Nanobody variants against a Staphylococcus aminotransferase-fold enzyme

The target is an aminotransferase class I/II-fold pyridoxal phosphate-dependent enzyme from Staphylococcus.

Target sequence, possibly a single domain: MKVVRKRDDLRSALHTNTKRLREKLKANGIEVLKDSTTHILPVIIGDSQKCKEAAKMLFETFNIYVQAINAPTVKKGTERFRINVTPNHTAEQIDLLVSSIVFVFDQLNIKRSVLVK

Starting nanobody, numbered sequentially rather than by an antibody scheme: DVQLVESGGGLVQAGGSLRLSCAASGFTFSVYAMYWGRQAPGKGREWVSGIRPRTGKTAYASSVKGRFTISRDNAKNTLYLQMNNLKPEDTALYYCARRVQPGPSLRLSVYWGQGTQVTVSS

Co-folded model of the target and the binder:
């Protein structure tokens, strides 16, 4: 019983964290592909040079490591981060991650579709 | 222990200015990147600005760029945020921050101060 309950709690926490991250990225005009259905969120950058620079800036500024995926592994123009969400993320940690990604997008002039204006 | 103590917040009219200070102790201030974050009512905490220790290179959220200036005085172990042309949407609890060293992680671990309230009335 304890093992089954803990496994269900981890699944619930993972789904909650993934949903929070996806929704907050979308609210900030950052494209996340829907074809990945689980805890791995592909965040679209759309340019190889900017994808590399964004990953570097996240690491150097915030000590955040994301897996940058560029052509030819993915189609040119669909370069992306893969962000791996875990059950252990807190809501605050998800919010700070989103804020860090937004900060980096803005510093590098990576286009975001801000809903207000 | 790491301590970050913010001060300089208050009530100010839109268009006004405030200067926030953060007194740092319990670590070698001069070798750490330092940050300001803020939390508006009903919102999550967000980054506002950062400053690198050696180069002094600065970065700003787009919402404050051109209006806010981050600076540091390594001799006084003090971080500053000059806030000009304040807007009602700048109303928030402002926090001084240092990242927990080292090790890259998607799970951000941060030393925060207690915060100083900035309220901008229209």
């Amino acid at each position: 019983m304890k093992v089954v309950r803990k496994r269900d709690d981890l699944r619930s926490a993972l789904h909650t964290n993934t949903k929070r991250l996806r929704e907050k990225l979308k609210a900030n005009g950052i494209e996340v592909l829907k074809d990945s259905t689980t805890h791995i969120l592909p965040v679209i950058i759309g340019d190889s040079q900017k994808c590399k620079e964004a990953a570097k800036m996240l690491f150097e500024t915030f000590n955040i490591y994301v897996q940058a995926i560029n052509a030819p592994t993915v189609k040119k123009g669909t370069e992306r981060f893969r962000i791996n969400v875990t059950p252990n993320h807190t809501a605050e940690q998800i919010d700070l991650l989103v804020s860090s990604i937004v900060f980096v997008f803005d510093q590098l002039n990576i286009k975001r579709s801000v809903l207000v204006k | 222990d790491v301590q970050l103590v913010e001060s300089g917040g208050g009530l100010v009219q839109a268009g006004g200015s405030l200067r926030l200070s953060c007194a740092a102790s319990g670590f070698t201030f001069s070798v750490y990147a330092m940050y300001w974050g803020r939390q508006a009512p009903g919102k999550g905490r967000e980054w506002v600005s950062g400053i690198r220790p050696r180069t002094g290179k600065t970065a700003y959220a787009s919402s404050v760029k051109g209006r806010f200036t981050i600076s540091r005085d390594n001799a006084k172990n003090t971080l500053y945020l000059q806030m000009n042309n304040l807007k009602p949407e700048d109303t928030a609890l402002y926090y001084c921050a240092r990242r927990v060293q080292p090790g890259p992680s998607l799970r951000l671990s941060v030393y925060w101060g207690q915060g100083t309230q900035v309220t901008v009335s229209s």

All structures and binding effects here are computed predictions, with no experimental measurement behind them.

Trial 1 tries arginine 99 to aspartate in the binder's CDR3, and predicted binding drops below that of the starting design, which remains the parent (the best design so far). Arg99 hydrogen bonds to the backbone of target Phe62 and lies against Phe62 and Asn63. Aspartate is shorter, oppositely charged and unable to donate that bond, which may explain the loss. The variant has no reliable modelled placement.

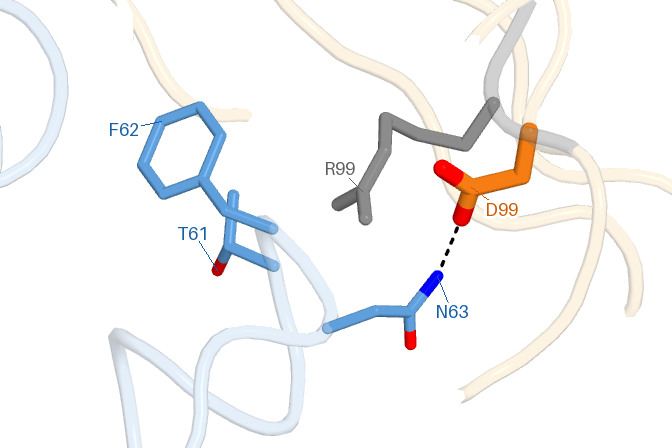
Arginine 99 to aspartate, with the old side chain in gray, the new one in orange and target Thr61, Phe62 and Asn63 in blue. Throughout, dashed lines are the polar contacts of just the one model drawn; the discussion ignores those that don't recur across predictions.

In trial 2, as a result of changing valine 100 to tyrosine in CDR3, predicted affinity decreases sharply. Val100 has no consistent contact with the target, and the tyrosine variant cannot be placed with confidence, so the contacts do not explain the result. A large ring might disturb the shape of the loop. Valine stays.

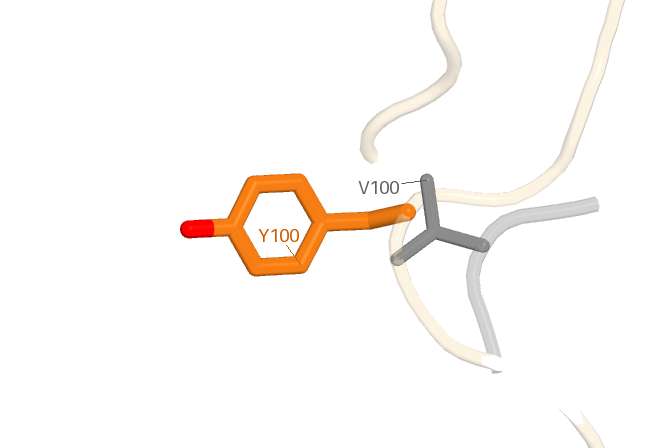
Valine 100 to tyrosine, with no target residue near enough to be drawn.

Trial 3 combines proline 104 to leucine with arginine 107 to leucine, and in comparison to the parent this binder shows a loss of predicted affinity. In the parent's CDR3, Pro104 rests on target Phe59, while Arg107 lies against target Asn88 and His89. The variant's position on the target is uncertain, and the effects of the two substitutions cannot be separated here. Neither is kept.

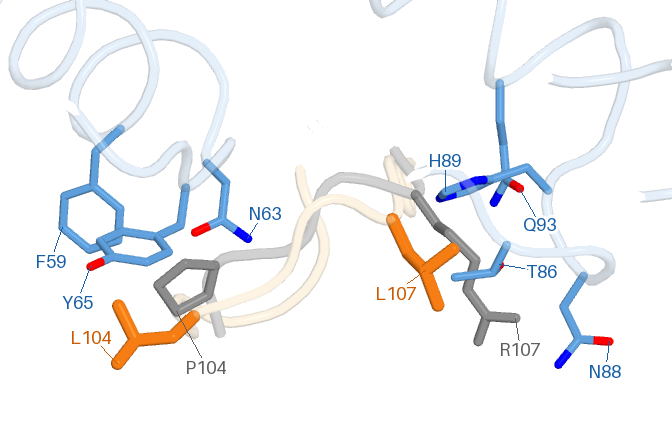
Proline 104 to leucine and arginine 107 to leucine, with target residues including Phe59, Asn88 and His89.

Trial 4 changes proline 104 to glycine alone, and modelled binding is worse than that of the parent. Glycine removes the ring that meets target Phe59 and frees a backbone that proline holds rigid. Either could matter, but no dependable complex emerges to distinguish them. Proline is retained.

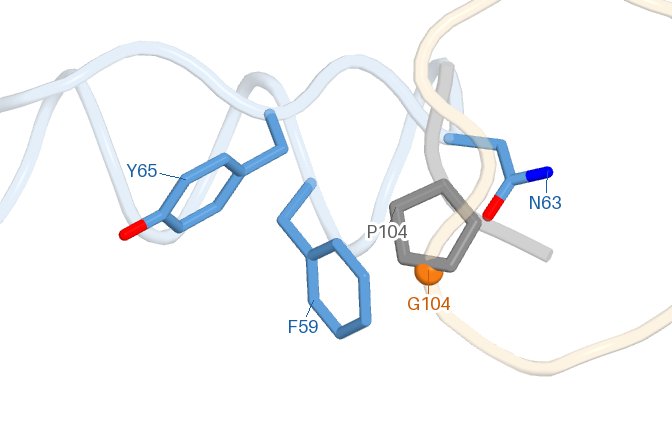
Proline 104 to glycine beside target Phe59, Asn63 and Tyr65.

In trial 5, the model says that arginine 107 to phenylalanine strengthens the interface. Where arginine meets target Asn88 and His89, phenylalanine keeps His89 and reaches Gln93, Ile94 and Leu97. An uncharged aromatic ring plausibly suits this partly hydrophobic surface better. Nearby, binder Ser105 gains a backbone hydrogen bond with target Tyr65, and binder Leu106 trades target Asn84 for Val66. This variant becomes the parent.

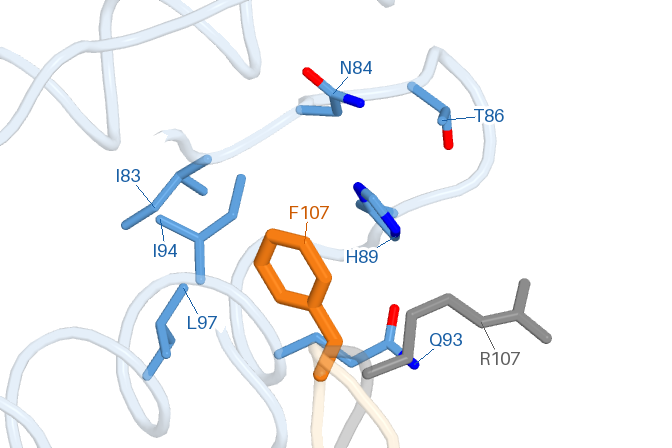
Arginine 107 to phenylalanine, with target residues including His89, Gln93, Ile94 and Leu97.

Trial 6 introduces proline 104 to glycine into the new parent, and the result is a decline in predicted binding. Proline's packing against target Phe59 gives way to glancing contact with Phe59, Asn63 and Tyr65. Further along the loop, binder Leu106 loses target Val66, and binder Phe107 loses target Ile94 and Leu97. This suggests that the proline helps position its neighbours, and it stays.

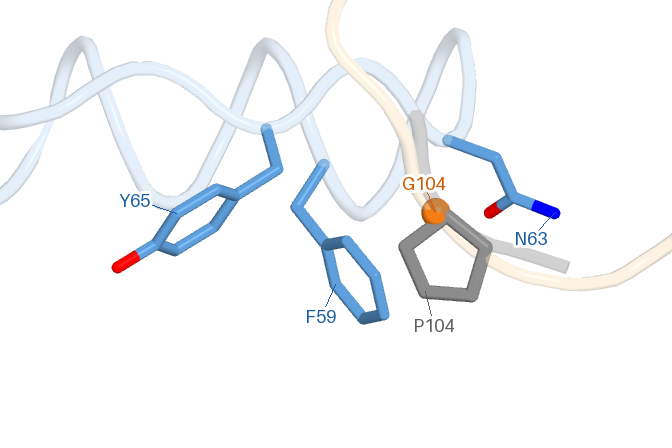
Proline 104 to glycine in the Phe107 binder, beside target Phe59, Asn63 and Tyr65.

Trial 7 tries phenylalanine 107 to histidine together with leucine 108 to aspartate, and binding drops, per the model. His107 only grazes target Gln93, and Asp108 brushes target Asn63 instead of packing against Ile64 as leucine does. Binder Ser105 also loses its backbone bonds to target Asn63 and Tyr65. Polar side chains probably fit this hydrophobic patch poorly, though the share of each substitution is unknown. The parent is unchanged.

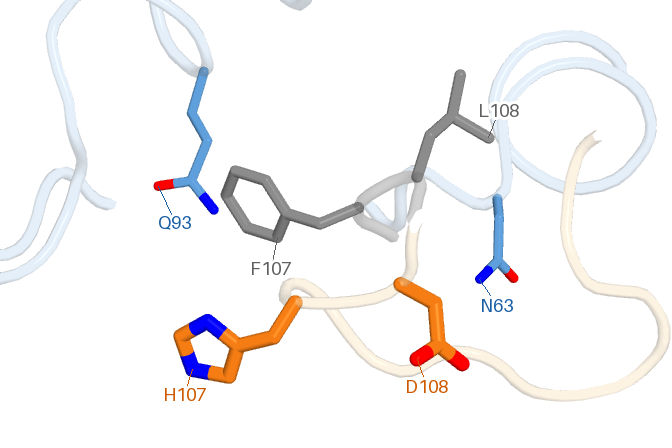
Phenylalanine 107 to histidine and leucine 108 to aspartate near target Asn63 and Gln93, with the old binder overlaid on the new pose.

In trial 8, after glycine 103 to arginine in CDR3, predicted affinity holds about level. Gly103 makes only faint contact with target Asn63, whereas Arg103 hydrogen bonds to it through the binder's backbone. Binder Ser62 gains contact with target Asp106, while binder Val110 loses target Leu96. These changes may offset one another, and the substitution is not carried forward.

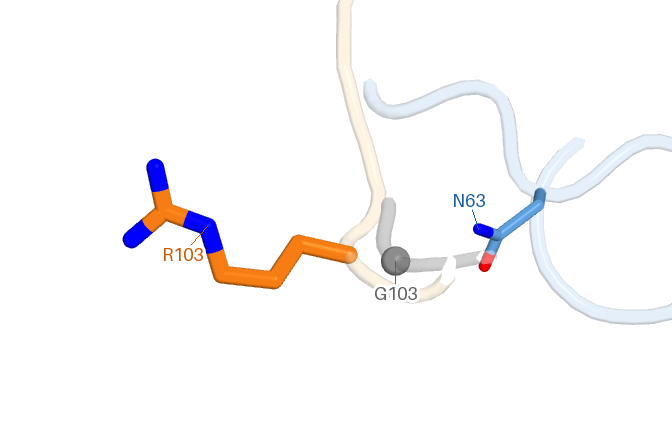
Glycine 103 to arginine beside target Asn63.

In trial 9, the binder carrying leucine 106 to arginine shows a gain in predicted affinity over the parent. Leu106, in CDR3, sits against target Val66 and Ile83, while Arg106 only skims Ile64, Tyr65 and Leu97. Binder Phe107 now takes up the contact with target Ile83. The arginine's own contacts do not explain the gain, but a side chain comfortable in water may let the neighbouring ring settle better. This variant becomes the parent.

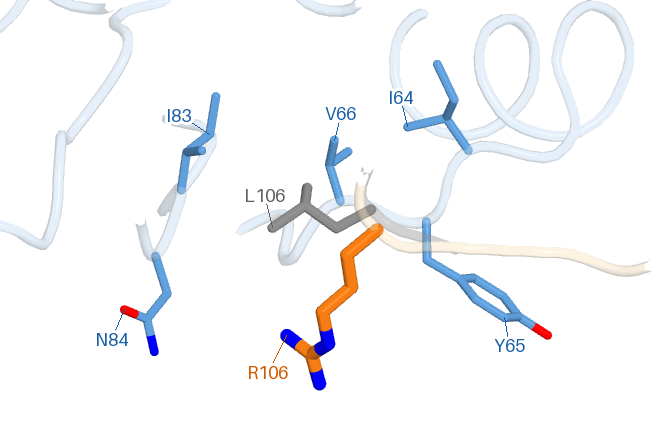
Leucine 106 to arginine, with target Ile64, Tyr65, Val66, Ile83 and Asn84.

In trial 10, modelled binding after serine 109 to glycine is far worse than that of the parent. Ser109, in CDR3, hydrogen bonds to Gln93 on a target helix. Glycine has no hydroxyl and makes the loop more flexible, either of which could be why the variant finds no convincing placement. Serine stays.

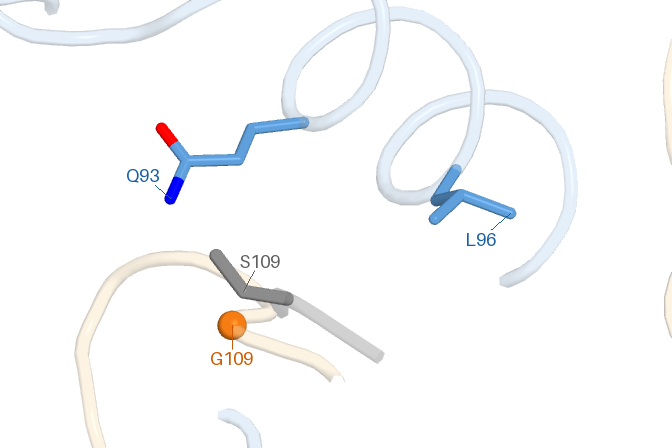
Serine 109 to glycine near target Gln93 and Leu96.

In trial 11, the model says that arginine 99 to tyrosine greatly weakens the interface. The parent's Arg99 still bonds to the backbone of target Phe62 and leans on Asn63, while the variant's contacts are too uncertain to describe. Together with the aspartate result, this suggests that the site favors arginine's flexible reach or positive charge, which bulk alone does not replace. Arginine is retained.

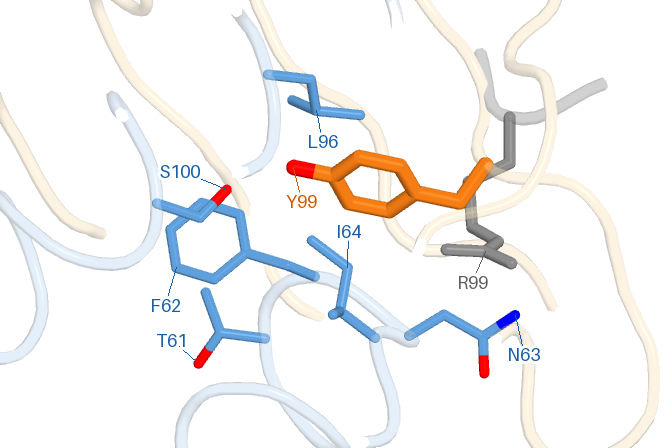
Arginine 99 to tyrosine, with target residues including Thr61, Phe62, Asn63 and Ile64.

Trial 12 introduces leucine 108 to phenylalanine, and what follows is a steep decline in predicted binding. Leu108 fits against target Ile64 and Leu96. With phenylalanine the binder sits differently, and the new residue instead packs against target Tyr65 and pairs with its backbone. The ring may be too large or too flat for the leucine's site, so being hydrophobic appears insufficient. Leucine stays.

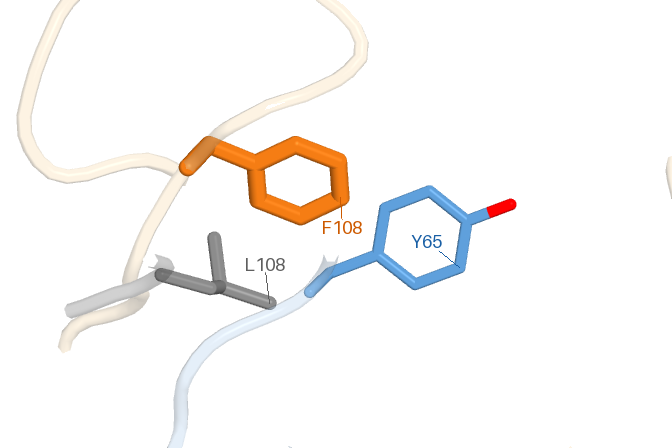
Leucine 108 to phenylalanine beside target Tyr65, with the old binder overlaid on the new pose.

Trial 13 tries glycine 103 to serine with serine 105 to glycine, and binding drops a long way, per the model. Ser103 makes no lasting target contact. Gly105 lacks the backbone bonds that Ser105 forms with target Asn63 and Tyr65, and merely brushes His89. Binder Arg99 also moves its bond from the backbone of target Phe62 to that of Glu60. Since glycine can form backbone bonds too, their loss suggests an altered loop shape, though neither substitution is isolated. Both are dropped.

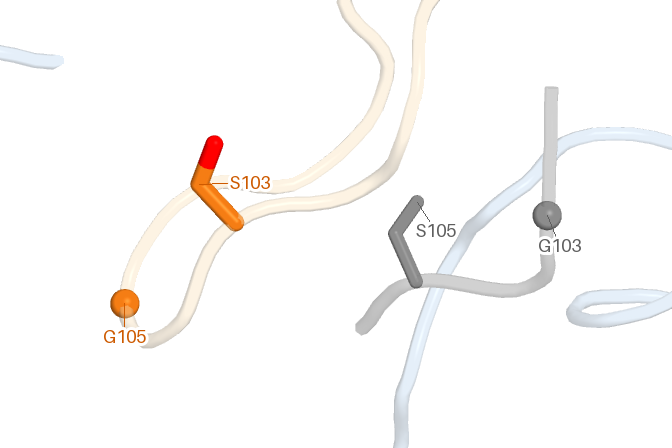
Glycine 103 to serine and serine 105 to glycine, with the old binder overlaid on the new pose and no target residue near enough to be drawn.

In trial 14, as a result of arginine 52 to aspartate in CDR2 and valine 110 to tryptophan in CDR3, predicted affinity increases. Arg52 lies against target Glu60 and hydrogen bonds to its backbone and to Asn63, whereas Asp52 has no stable target contact. At position 110, valine's contact with target Leu96 is replaced by tryptophan against Phe62, a pairing of aromatic rings.

The binder shifts as well. The backbones of its Trp47 and Val100 gain bonds to target Ser99 and Asn63 respectively, and its Ser62 switches from target Gln107 to Asp106. Binder Tyr35 gives up a bond to target Thr61 and contact with Phe62. This trial alone cannot assign the gain to either substitution, and both enter the new parent.

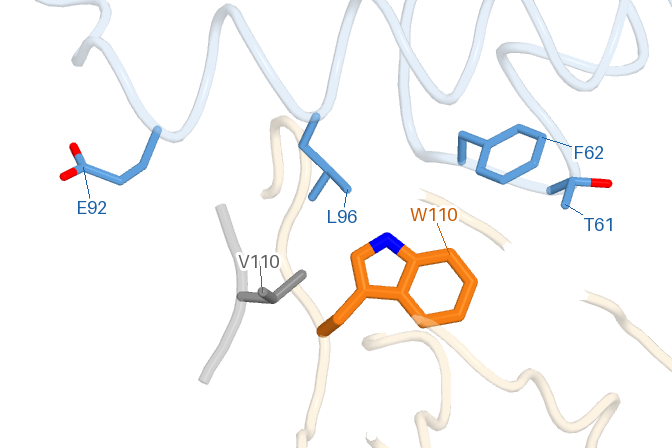
Valine 110 to tryptophan, with target Thr61, Phe62, Glu92 and Leu96.

Trial 15 reverts aspartate 52 to arginine, and in comparison to the parent this binder shows a large loss of predicted affinity. Arg52 forms a salt bridge with target Glu60, and binder Arg45 forms one with target Glu92. However, binder Trp47, Val100 and Phe107 lose their respective contacts with target Phe103, Asn63 and Ile64. Asp52 therefore matters when Trp110 is present, and it stays. Arginine may draw the binder toward Glu60 at the expense of a better fit elsewhere.

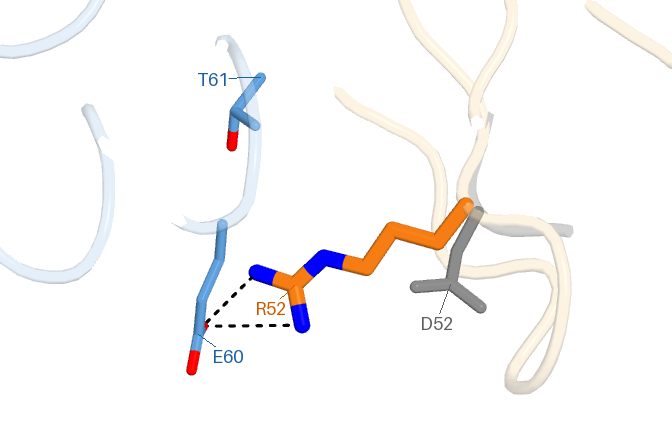
Aspartate 52 to arginine beside target Glu60 and Thr61.

In trial 16, modelled binding after tyrosine 35 to leucine in CDR1 and alanine 59 to valine in CDR2 is far worse than that of the parent. Leu35 keeps tyrosine's contact with target Thr61 and adds Phe62, while Val59 meets target Phe103 and Gln107 just as alanine does. The contacts do not account for the loss, and neither substitution is tested alone. Neither is kept.

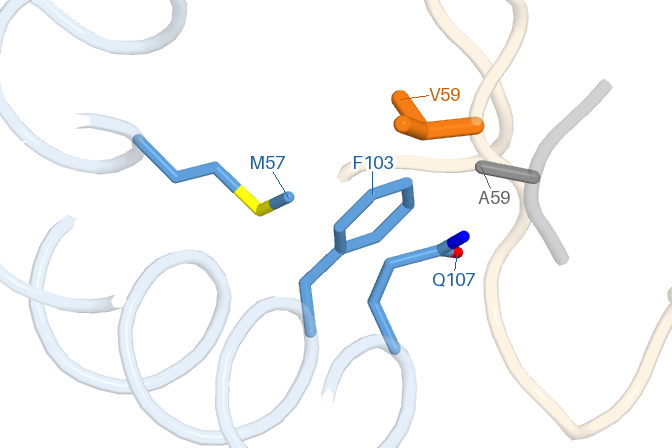
Alanine 59 to valine, with target Met57, Phe103 and Gln107.

In trial 17, the model says that valine 100 to glutamine leaves the interface about as strong as before. Both residues bond to target Asn63 through their backbone, which may be why this exchange is tolerated, although the bulkier tyrosine fares badly in the starting design. Binder Arg106 and Leu108 add backbone bonds to target Asn63 without clear benefit. The parent keeps valine.

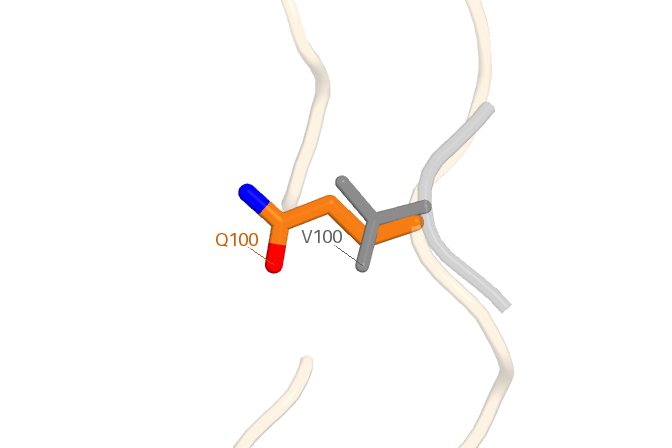
Valine 100 to glutamine, with no target residue near enough to be drawn.

Trial 18 introduces serine 109 to tyrosine, and the result is a large decline in predicted binding. In this parent Ser109 only grazes target Asn63, and tyrosine makes similarly slight contact with Asn63 and Gln93, so the contacts explain little. With glycine also unfavorable, serine may be supporting the shape of the loop. It is retained.

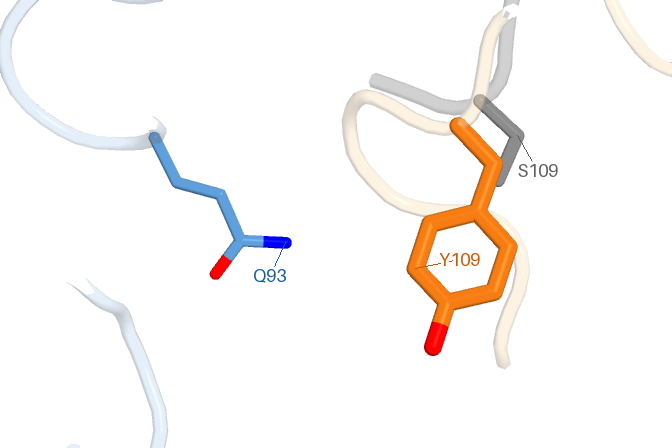
Serine 109 to tyrosine near target Gln93.

The best design overall comes from trial 14 and differs from the start by Asp52, Arg106, Phe107 and Trp110. It is predicted to bind far better than the start, and its interface is modelled with confidence.

Final sequence: DVQLVESGGGLVQAGGSLRLSCAASGFTFSVYAMYWGRQAPGKGREWVSGIDPRTGKTAYASSVKGRFTISRDNAKNTLYLQMNNLKPEDTALYYCARRVQPGPSRFLSWYWGQGTQVTVSS

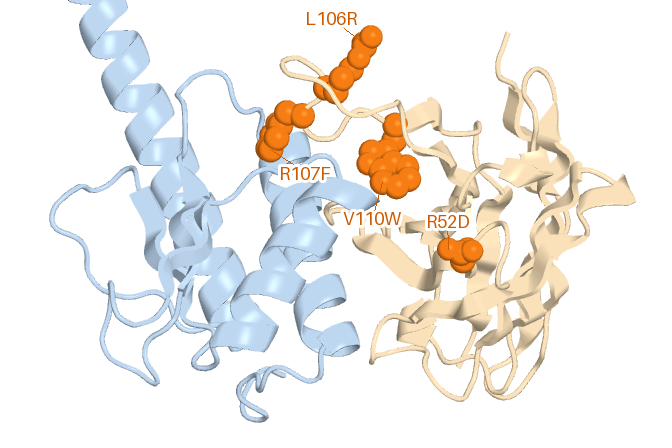
The whole final complex, with the target in pale blue, the binder in pale orange and the side chains that differ from the start as orange spheres.

For this target, the predictions favor a largely hydrophobic face shared between the nanobody's framework and CDR3. Framework Trp47 covers target Phe62, Leu96, Ser99, Ser100 and Phe103, and binder Trp112 also meets Leu96. The binder's small Ala59 and Ala61 sit against target Phe103, while its Tyr60 backbone and Ser62 bond to target Gln107 and Asp106 respectively. None of these positions is varied alone, so their importance is inferred from the modelled structure.

In CDR3, the predictions favor phenylalanine at 107 against target Ile64, His89 and Gln93, and leucine at 108 against Ile64, Gln93, Leu96 and Leu97. They favor tryptophan at 110, on target Phe62, when it is paired with aspartate at 52. They also prefer arginine at 99 beside target Asn63, arginine over leucine at 106, and keeping Pro104 and Ser109, which probably shape the loop.

The predictions argue against glycine at binder position 104 or 109, tyrosine at 99, 100 or 109, phenylalanine at 108, and arginine at 52 alongside Trp110. They also disfavor the pairs Leu104 with Leu107, His107 with Asp108, Ser103 with Gly105, and Leu35 with Val59. An added salt bridge or hydrogen bond does not reliably improve predicted binding here, so each substitution is best judged by how the whole binder sits afterwards.